# Shaping a minibinder interface on Legionella glutathione peroxidase

This site on Legionella glutathione peroxidase posed a mixed chemical problem. Built largely from loops, it set aromatic side chains among lysines, arginines and exposed backbone, so a binder had to cover greasy surface without stranding polar groups.

Target sequence: MNSKLQKTQQSSIYDVPVDTMDGGRTNLKAYEGKVMLLVNVASRCGFTSQYKELEAMHQEYREEGLAILGFPCNQFAQQEPGTDAEIKEFAESCYRVSFPLFAKIDVKGKNQAPLYAFIKKHIKRRPFKFIPWNFSKILVDPKGNVLKQYLPITSFKKIRKDIEKLLNSI

Starting minibinder, 85 residues: MKTLTYNYEVPSDWKDPEKDQREALIILFNVLERYIEENNIEAVESLDNYLGYDPEKKTITLEYEFEDEDGDIYSFELTLKKVKQ

Backbone model:
Amino acid sequence: MNSKLQKTQQSSIYDVPVDTMDGGRTNLKAYEGKVMLLVNVASRCGFTSQYKELEAMHQEYREEGLAILGFPCNQFAQQEPGTDAEIKEFAESCYRVSFPLFAKIDVKGKNQAPLYAFIKKHIKRRPFKFIPWNFSKILVDPKGNVLKQYLPITSFKKIRKDIEKLLNSI
Amino acid sequence: MKTLTYNYEVPSDWKDPEKDQREALIILFNVLERYIEENNIEAVESLDNYLGYDPEKKTITLEYEFEDEDGDIYSFELTLKKVKQ
């Protein structure tokens, strides 16, 4: 028998299936080696103007290795009721969003998307052990480790500082 | 079930629903974070939530429930009412 232990492929964040807005399915392997900021988003929230700052961060850091990934979610006050096409059109036309948006998902409850089930199991720091509202952010390092959750109210200055530290260490 | 009520006076020119919602959400999450910290709660699940605007009463209501690791359910309600003077 071959004594070489082949490492059993454990689910990594890069292997988790995610659905695309065109009805397809993919994973996050294309983002391996990048810092990822995962954001559950909504078009009708008091925080929706955060799309502007997120797009600014995307433009500022994308060539340094930041990937911002948006995941529409209707579970908080039903503030994302539209179709994936309507969600994309709103984000692009009103906020000029150019970072990827994925298909609408659940981030809590029994039908939570595999990605957010993974995040919940691997959050190393809190304020909460769940996704509390729209525009919560999850920081993932270039090796795929879930590092932090940010509340919707966490300042972008703090988030930018954490991201810059990770980008400088690539 | 635990309920907290928070009243807040806002300027009479409150005409921007997105801004009004943002202000209410900021208050809610500051209160939740403080309450969880001060009471050493292990908050593990978000449950029901609600946001509604009543234009006749000029109020915004947020309701938020979460569950701790012992299965206790906490319910918060925040109502912001636009008042004059």

All structures and effects on binding described here were computed, and none was measured. Each mutant was built on and compared with the reference, the best design up to that point.

## Strand 2 and the preceding loop

N49G was predicted to be strongly deleterious. Binder Asn49 had hydrogen-bonded to the backbone of target Gln75 and Ala77 and rested against Phe76 and Trp133. Glycine kept none of this, and a new hydrogen bond from binder Ser46 to target Lys108 did not compensate.

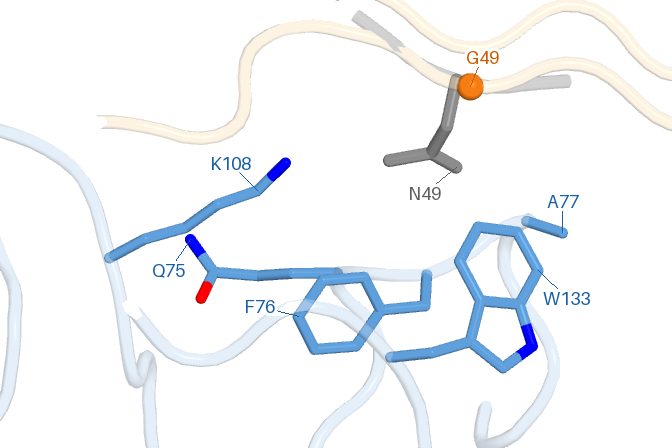
N49G beside target Gln75, Phe76, Ala77 and Trp133, with the old side chain gray, the new residue orange and the target blue. Only one of the repeated predictions is pictured each time, with dashes for its possible hydrogen bonds; some don't hold up in repeat predictions, and the text doesn't count them.

A43Y gave a large predicted loss. Binder Ala43 had touched target Phe130 and shared a backbone hydrogen bond with Lys129. The mutant could not be placed reliably, perhaps because so close an approach left little room for a ring.

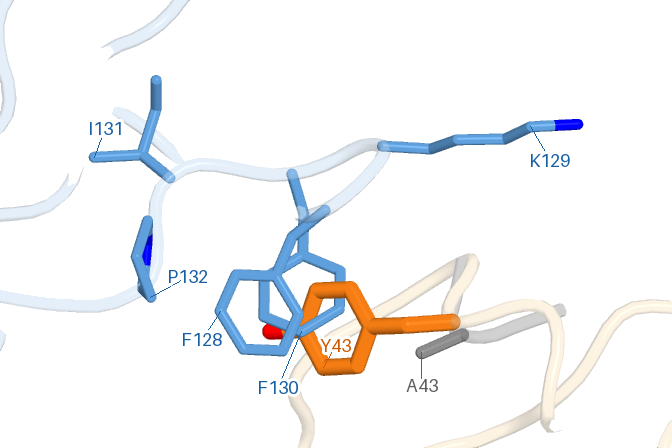
A43Y overlaid on the reference pose, near target Phe128, Lys129 and Phe130.

## Helix 1 and the surrounding contacts

With L25M/F29K, the modelled interface deteriorated sharply. Binder Leu25 had covered target Phe47 and Trp133, and binder Phe29 target Pro132 and Trp133. No dependable binding mode remained. Burying a charge there was plausibly costly, although the mutations were not separated.

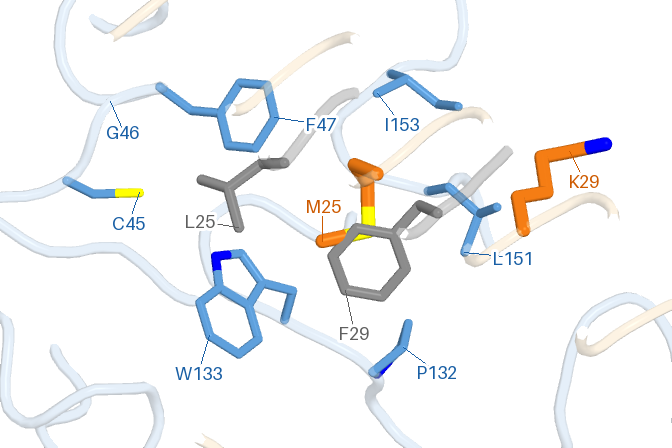
L25M/F29K with target Phe47, Pro132 and Trp133.

F29L/N49W was much less likely to bind, by the model, and its orientation was uncertain. Leucine removed the ring facing target Pro132 and Trp133, while tryptophan removed the amide that had bonded to the target backbone. Either could have contributed.

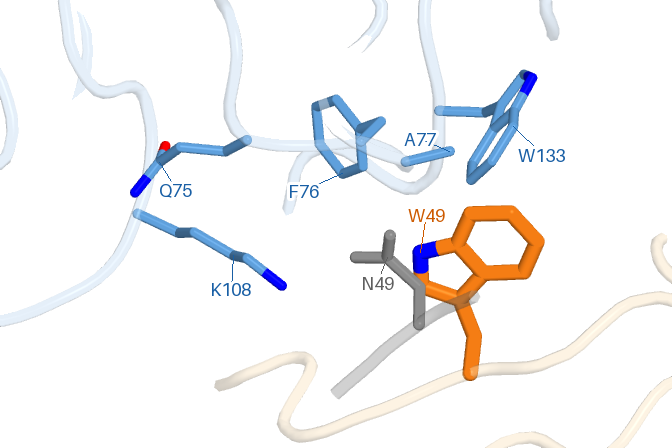
N49W with target Gln75, Phe76, Ala77 and Trp133.

A43N brought a large predicted loss, leaving the loop's contacts with target Lys129 and Phe130 unresolved along with the whole pose. Asparagine is much smaller than tyrosine, which suggested that even modest polar bulk fitted poorly here.

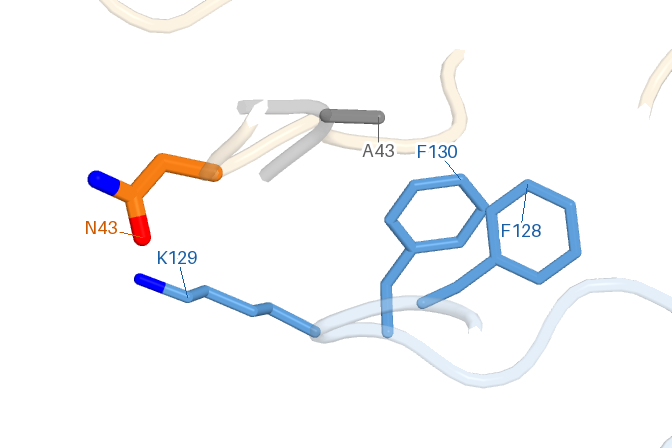
A43N overlaid on the reference pose, near target Phe128, Lys129 and Phe130.

R22T/F29L was predicted to be deleterious. Binder Thr22 still touched target Gly46 but lacked arginine's hydrogen bond to that backbone and its contact with Phe47. Binder Leu29 met target Phe47, Pro152 and Ile153 in place of Pro132 and Trp133, so the hydrophobic packing had shifted.

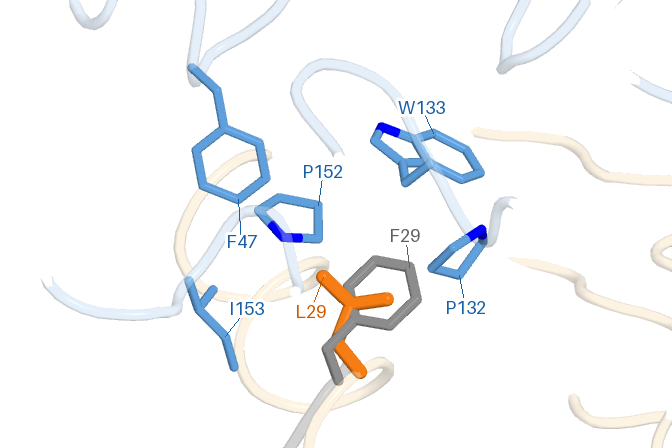
F29L among target Phe47, Pro132, Trp133, Pro152 and Ile153.

For E18H/F29T/E42V, the predicted loss was large. The original binder residues had supplied, respectively, contact with target Gly46, cover for Pro132 and Trp133, and a salt bridge to Lys129. No trustworthy complex emerged, and the cause could not be assigned to one mutation.

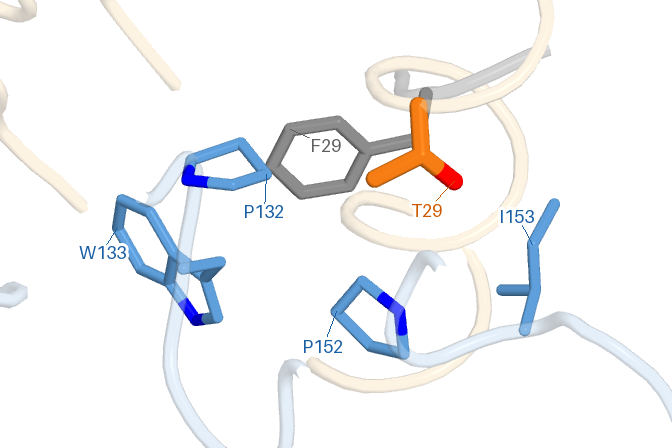
F29T with target Pro132, Trp133 and Ile153.

## Strand 3, helix 1 and strand 2

F66N made the modelled interface deteriorate severely. Binder Phe66, on strand 3, had lain against target Phe130, and the mutant found no convincing placement. A small amide was probably a poor substitute for that aromatic surface.

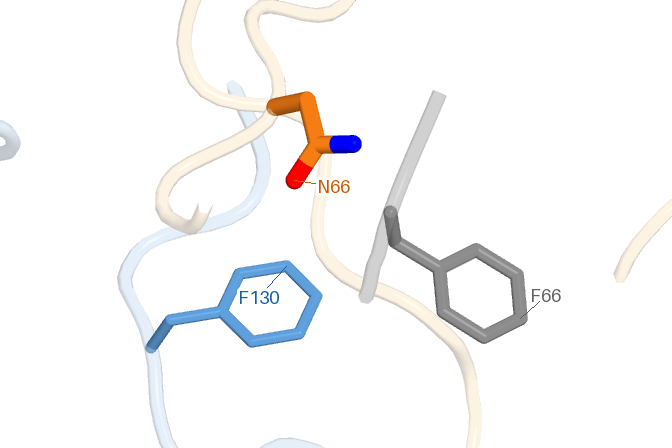
F66N overlaid on the reference pose, beside target Phe130.

R22W was predicted to be highly deleterious. Binder Trp22 retained contact with target Phe47 but lost the packing and hydrogen bond at Gly46. Elsewhere, binder Leu51 reached target Trp133, and binder Tyr64 replaced Ala43 against target Phe130. The new packing apparently could not replace arginine's long, flexible hydrogen-bond donor.

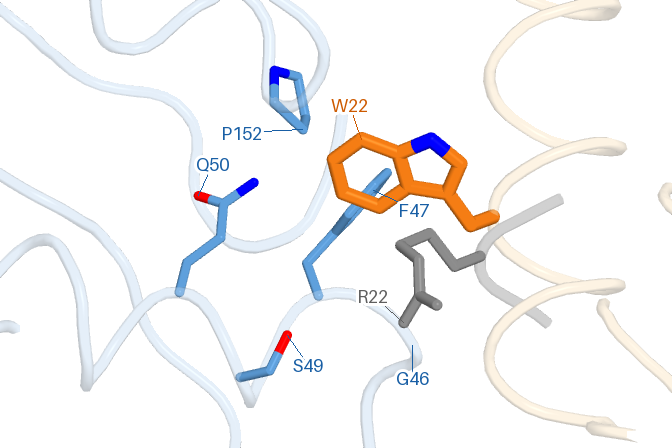
R22W with target Gly46, Phe47 and Ser49.

S46L was predicted to be beneficial and became the reference. Binder Leu46 kept serine's contacts with target Lys108 and Phe130 and also reached Phe76, plausibly filling nonpolar space between the rings. Binder Gln21 gained packing against target Cys45 and Gly46, as did binder Leu32 against target Phe128. The backbone of binder Leu47 lost its hydrogen bond to target Lys108.

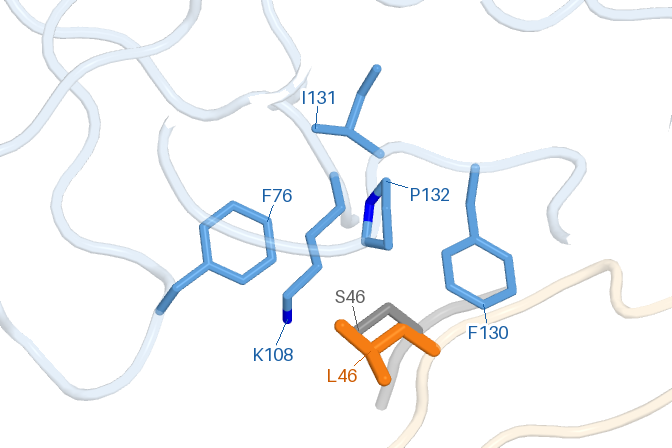
S46L with target Phe76, Lys108 and Phe130.

E18I/A43P/N49G gave a predicted loss against the Leu46 reference. Binder Ile18 sat more firmly on target Gly46, and binder Pro43 preserved alanine's contacts. Binder Gly49, however, only grazed target Ala77 and Trp133. Also gone were the contact of binder Ile26 with target Ile153 and the salt bridge from binder Glu42 to target Lys129. Given its earlier result alone, N49G was the likeliest cause.

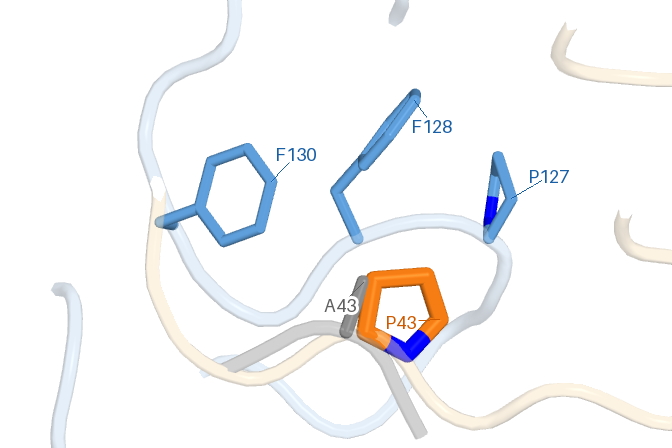
A43P with target Pro127, Phe128 and Phe130.

## The middle of helix 1

L25M/A43Y was far less likely to bind, by the model. Binder Leu25 had packed against target Phe47 and Trp133, and binder Ala43 along target Phe128 to Phe130, but the mutant had no well-defined pose. A43Y had sufficed for such a result before, so little could be inferred about methionine.

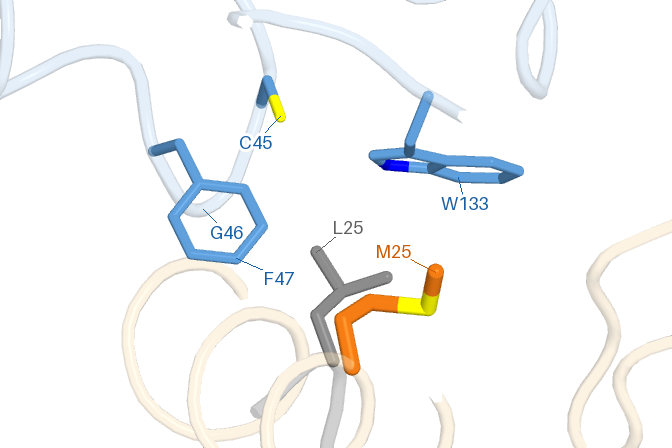
L25M with target Cys45, Gly46, Phe47 and Trp133.

L25M/I26F/F29I produced a large predicted loss. These binder positions had together covered target Phe47, Phe128, Pro132, Trp133 and Ile153. Docking became unreliable although every replacement was hydrophobic, suggesting that this face depended on shape too.

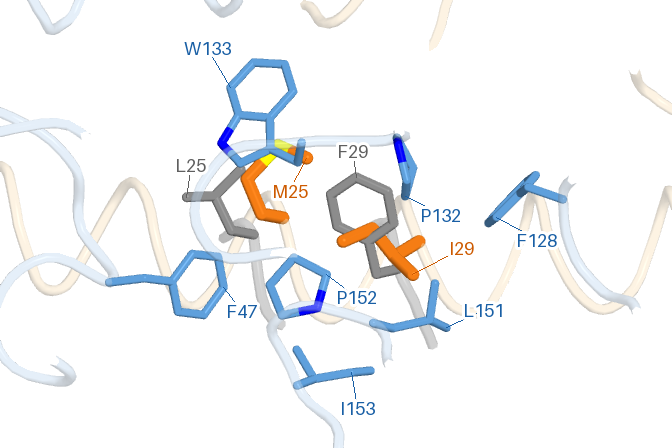
L25M/F29I with target Phe47, Phe128, Pro132, Trp133 and Ile153.

With T3I/N30R, the modelled interface improved, and both mutations joined the reference. Binder position 3, on strand 1, had no persistent target contact before or after. Binder Arg30, like the asparagine, only brushed target Ile153. The contacts did not explain the gain.

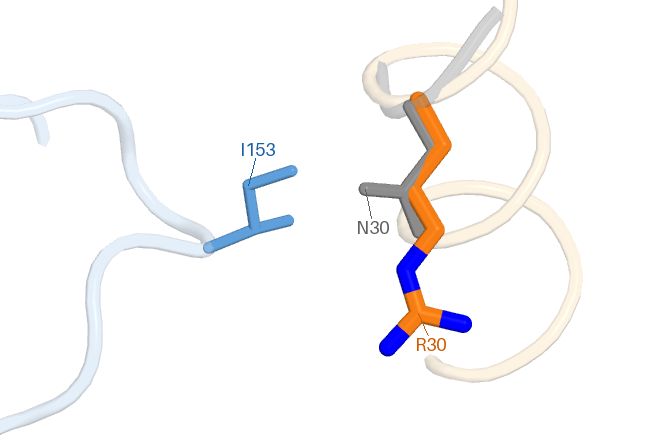
N30R near target Ile153.

## The loop and the adjoining sheet

I41D/N49F was predicted to be strongly deleterious, with no secure placement. Binder Ile41 had made only glancing contact with target Arg126. Phenylalanine could not reproduce the hydrogen bonds from binder Asn49 to target Gln75 and Ala77, a plausible cause that this pair did not isolate.

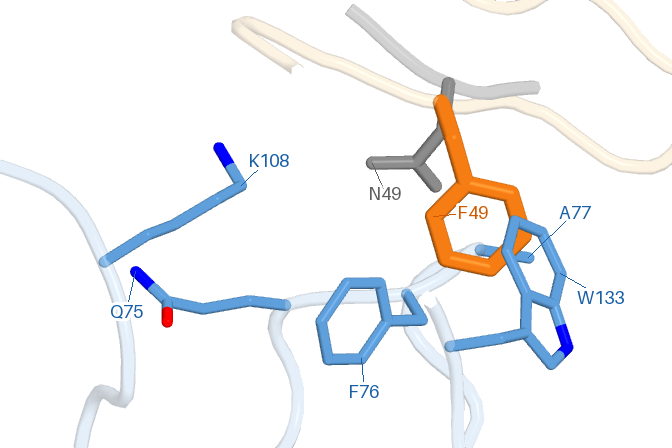
N49F overlaid on the reference pose, near target Gln75, Phe76, Ala77 and Trp133.

I41W led to a large predicted loss. Binder Trp41 made no lasting target contact, binder Asn40 lost its hydrogen bond to target Arg126, and binder Phe29 left target Phe128. Binder Val44 gained contact with target Lys129. The bulky ring may have displaced the loop.

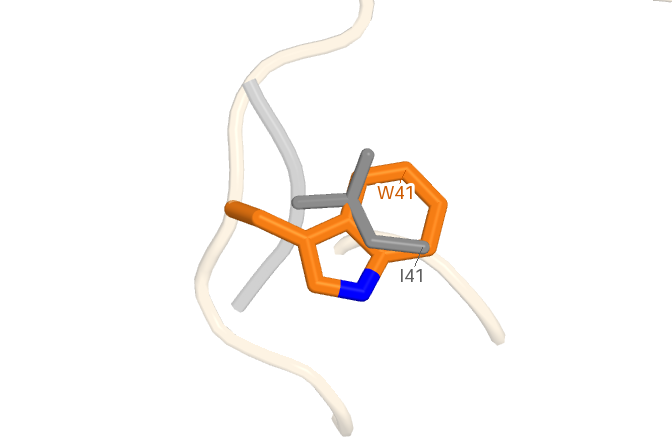
I41W, with no target residue close enough to be drawn.

A43P/L46W/L62I gave a predicted gain and became the reference. Binder Trp46 kept leucine's packing partners, added target Gln75, and hydrogen-bonded to the backbone of Ile131 and, through its own backbone, to Lys108. An indole offers both a broad face and a donor, which probably suited this mixed surface. Binder Pro43 added target Pro127 but lost the backbone bond to Lys129, while binder Ile62 gave up a marginal contact with target Trp133.

Nearby, binder Glu45 gained packing against target Lys108 and a salt bridge to Lys120, and binder Glu42 exchanged its bridge to target Lys129 for contact with Arg126. Binder Ile36 and Phe66 left target Pro127 and Phe130, respectively. No single mutation could be credited.

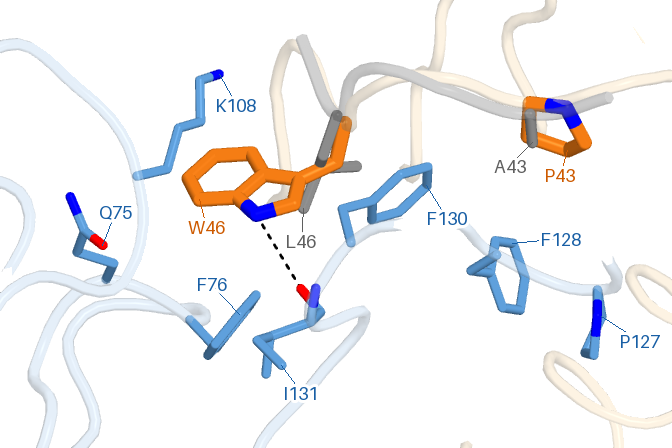
A43P/L46W with target Gln75, Phe76, Lys108, Pro127, Phe130 and Ile131.

## The interface as a whole

The best design carried T3I/N30R/A43P/S46W/L62I and was, by the model, far more likely to bind than the start, with a confidently predicted interface.

Final sequence: MKILTYNYEVPSDWKDPEKDQREALIILFRVLERYIEENNIEPVEWLDNYLGYDPEKKTITIEYEFEDEDGDIYSFELTLKKVKQ

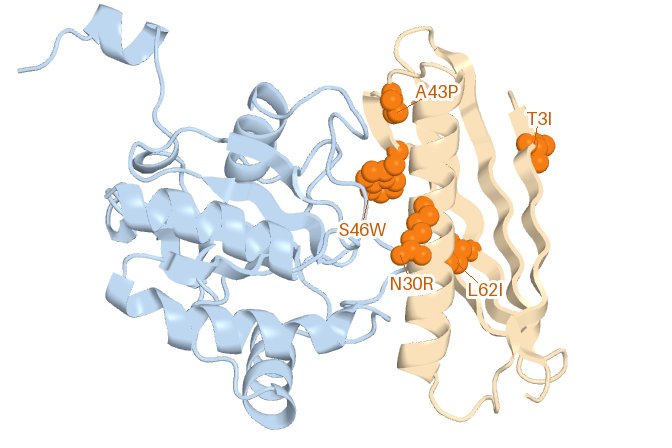
The final complex, with the target pale blue, the binder pale orange and side chains differing from the start as orange spheres.

The predictions favored a closely fitted hydrophobic face on helix 1, with binder Leu25, Ile26 and Phe29 covering target Phe47, Pro132, Trp133 and Ile153, although these positions were only varied in combinations. Binder position 46 favored a large hydrophobic side chain against target Phe76 and Phe130: leucine on its own, or tryptophan alongside other mutations. Polar anchors to the target backbone also appeared important, with asparagine preferred at binder position 49 and arginine at 22. At the rim, binder Glu42, Glu45 and Glu69 paired with the target's basic patch of Lys120, Arg125 and Arg126.

The binder loop favored compact alanine or proline at 43 and retention of Ile41. The predictions argued against tyrosine or asparagine at 43, tryptophan at 22 or 41, asparagine at 66 in the starting background, and removing the amide at 49.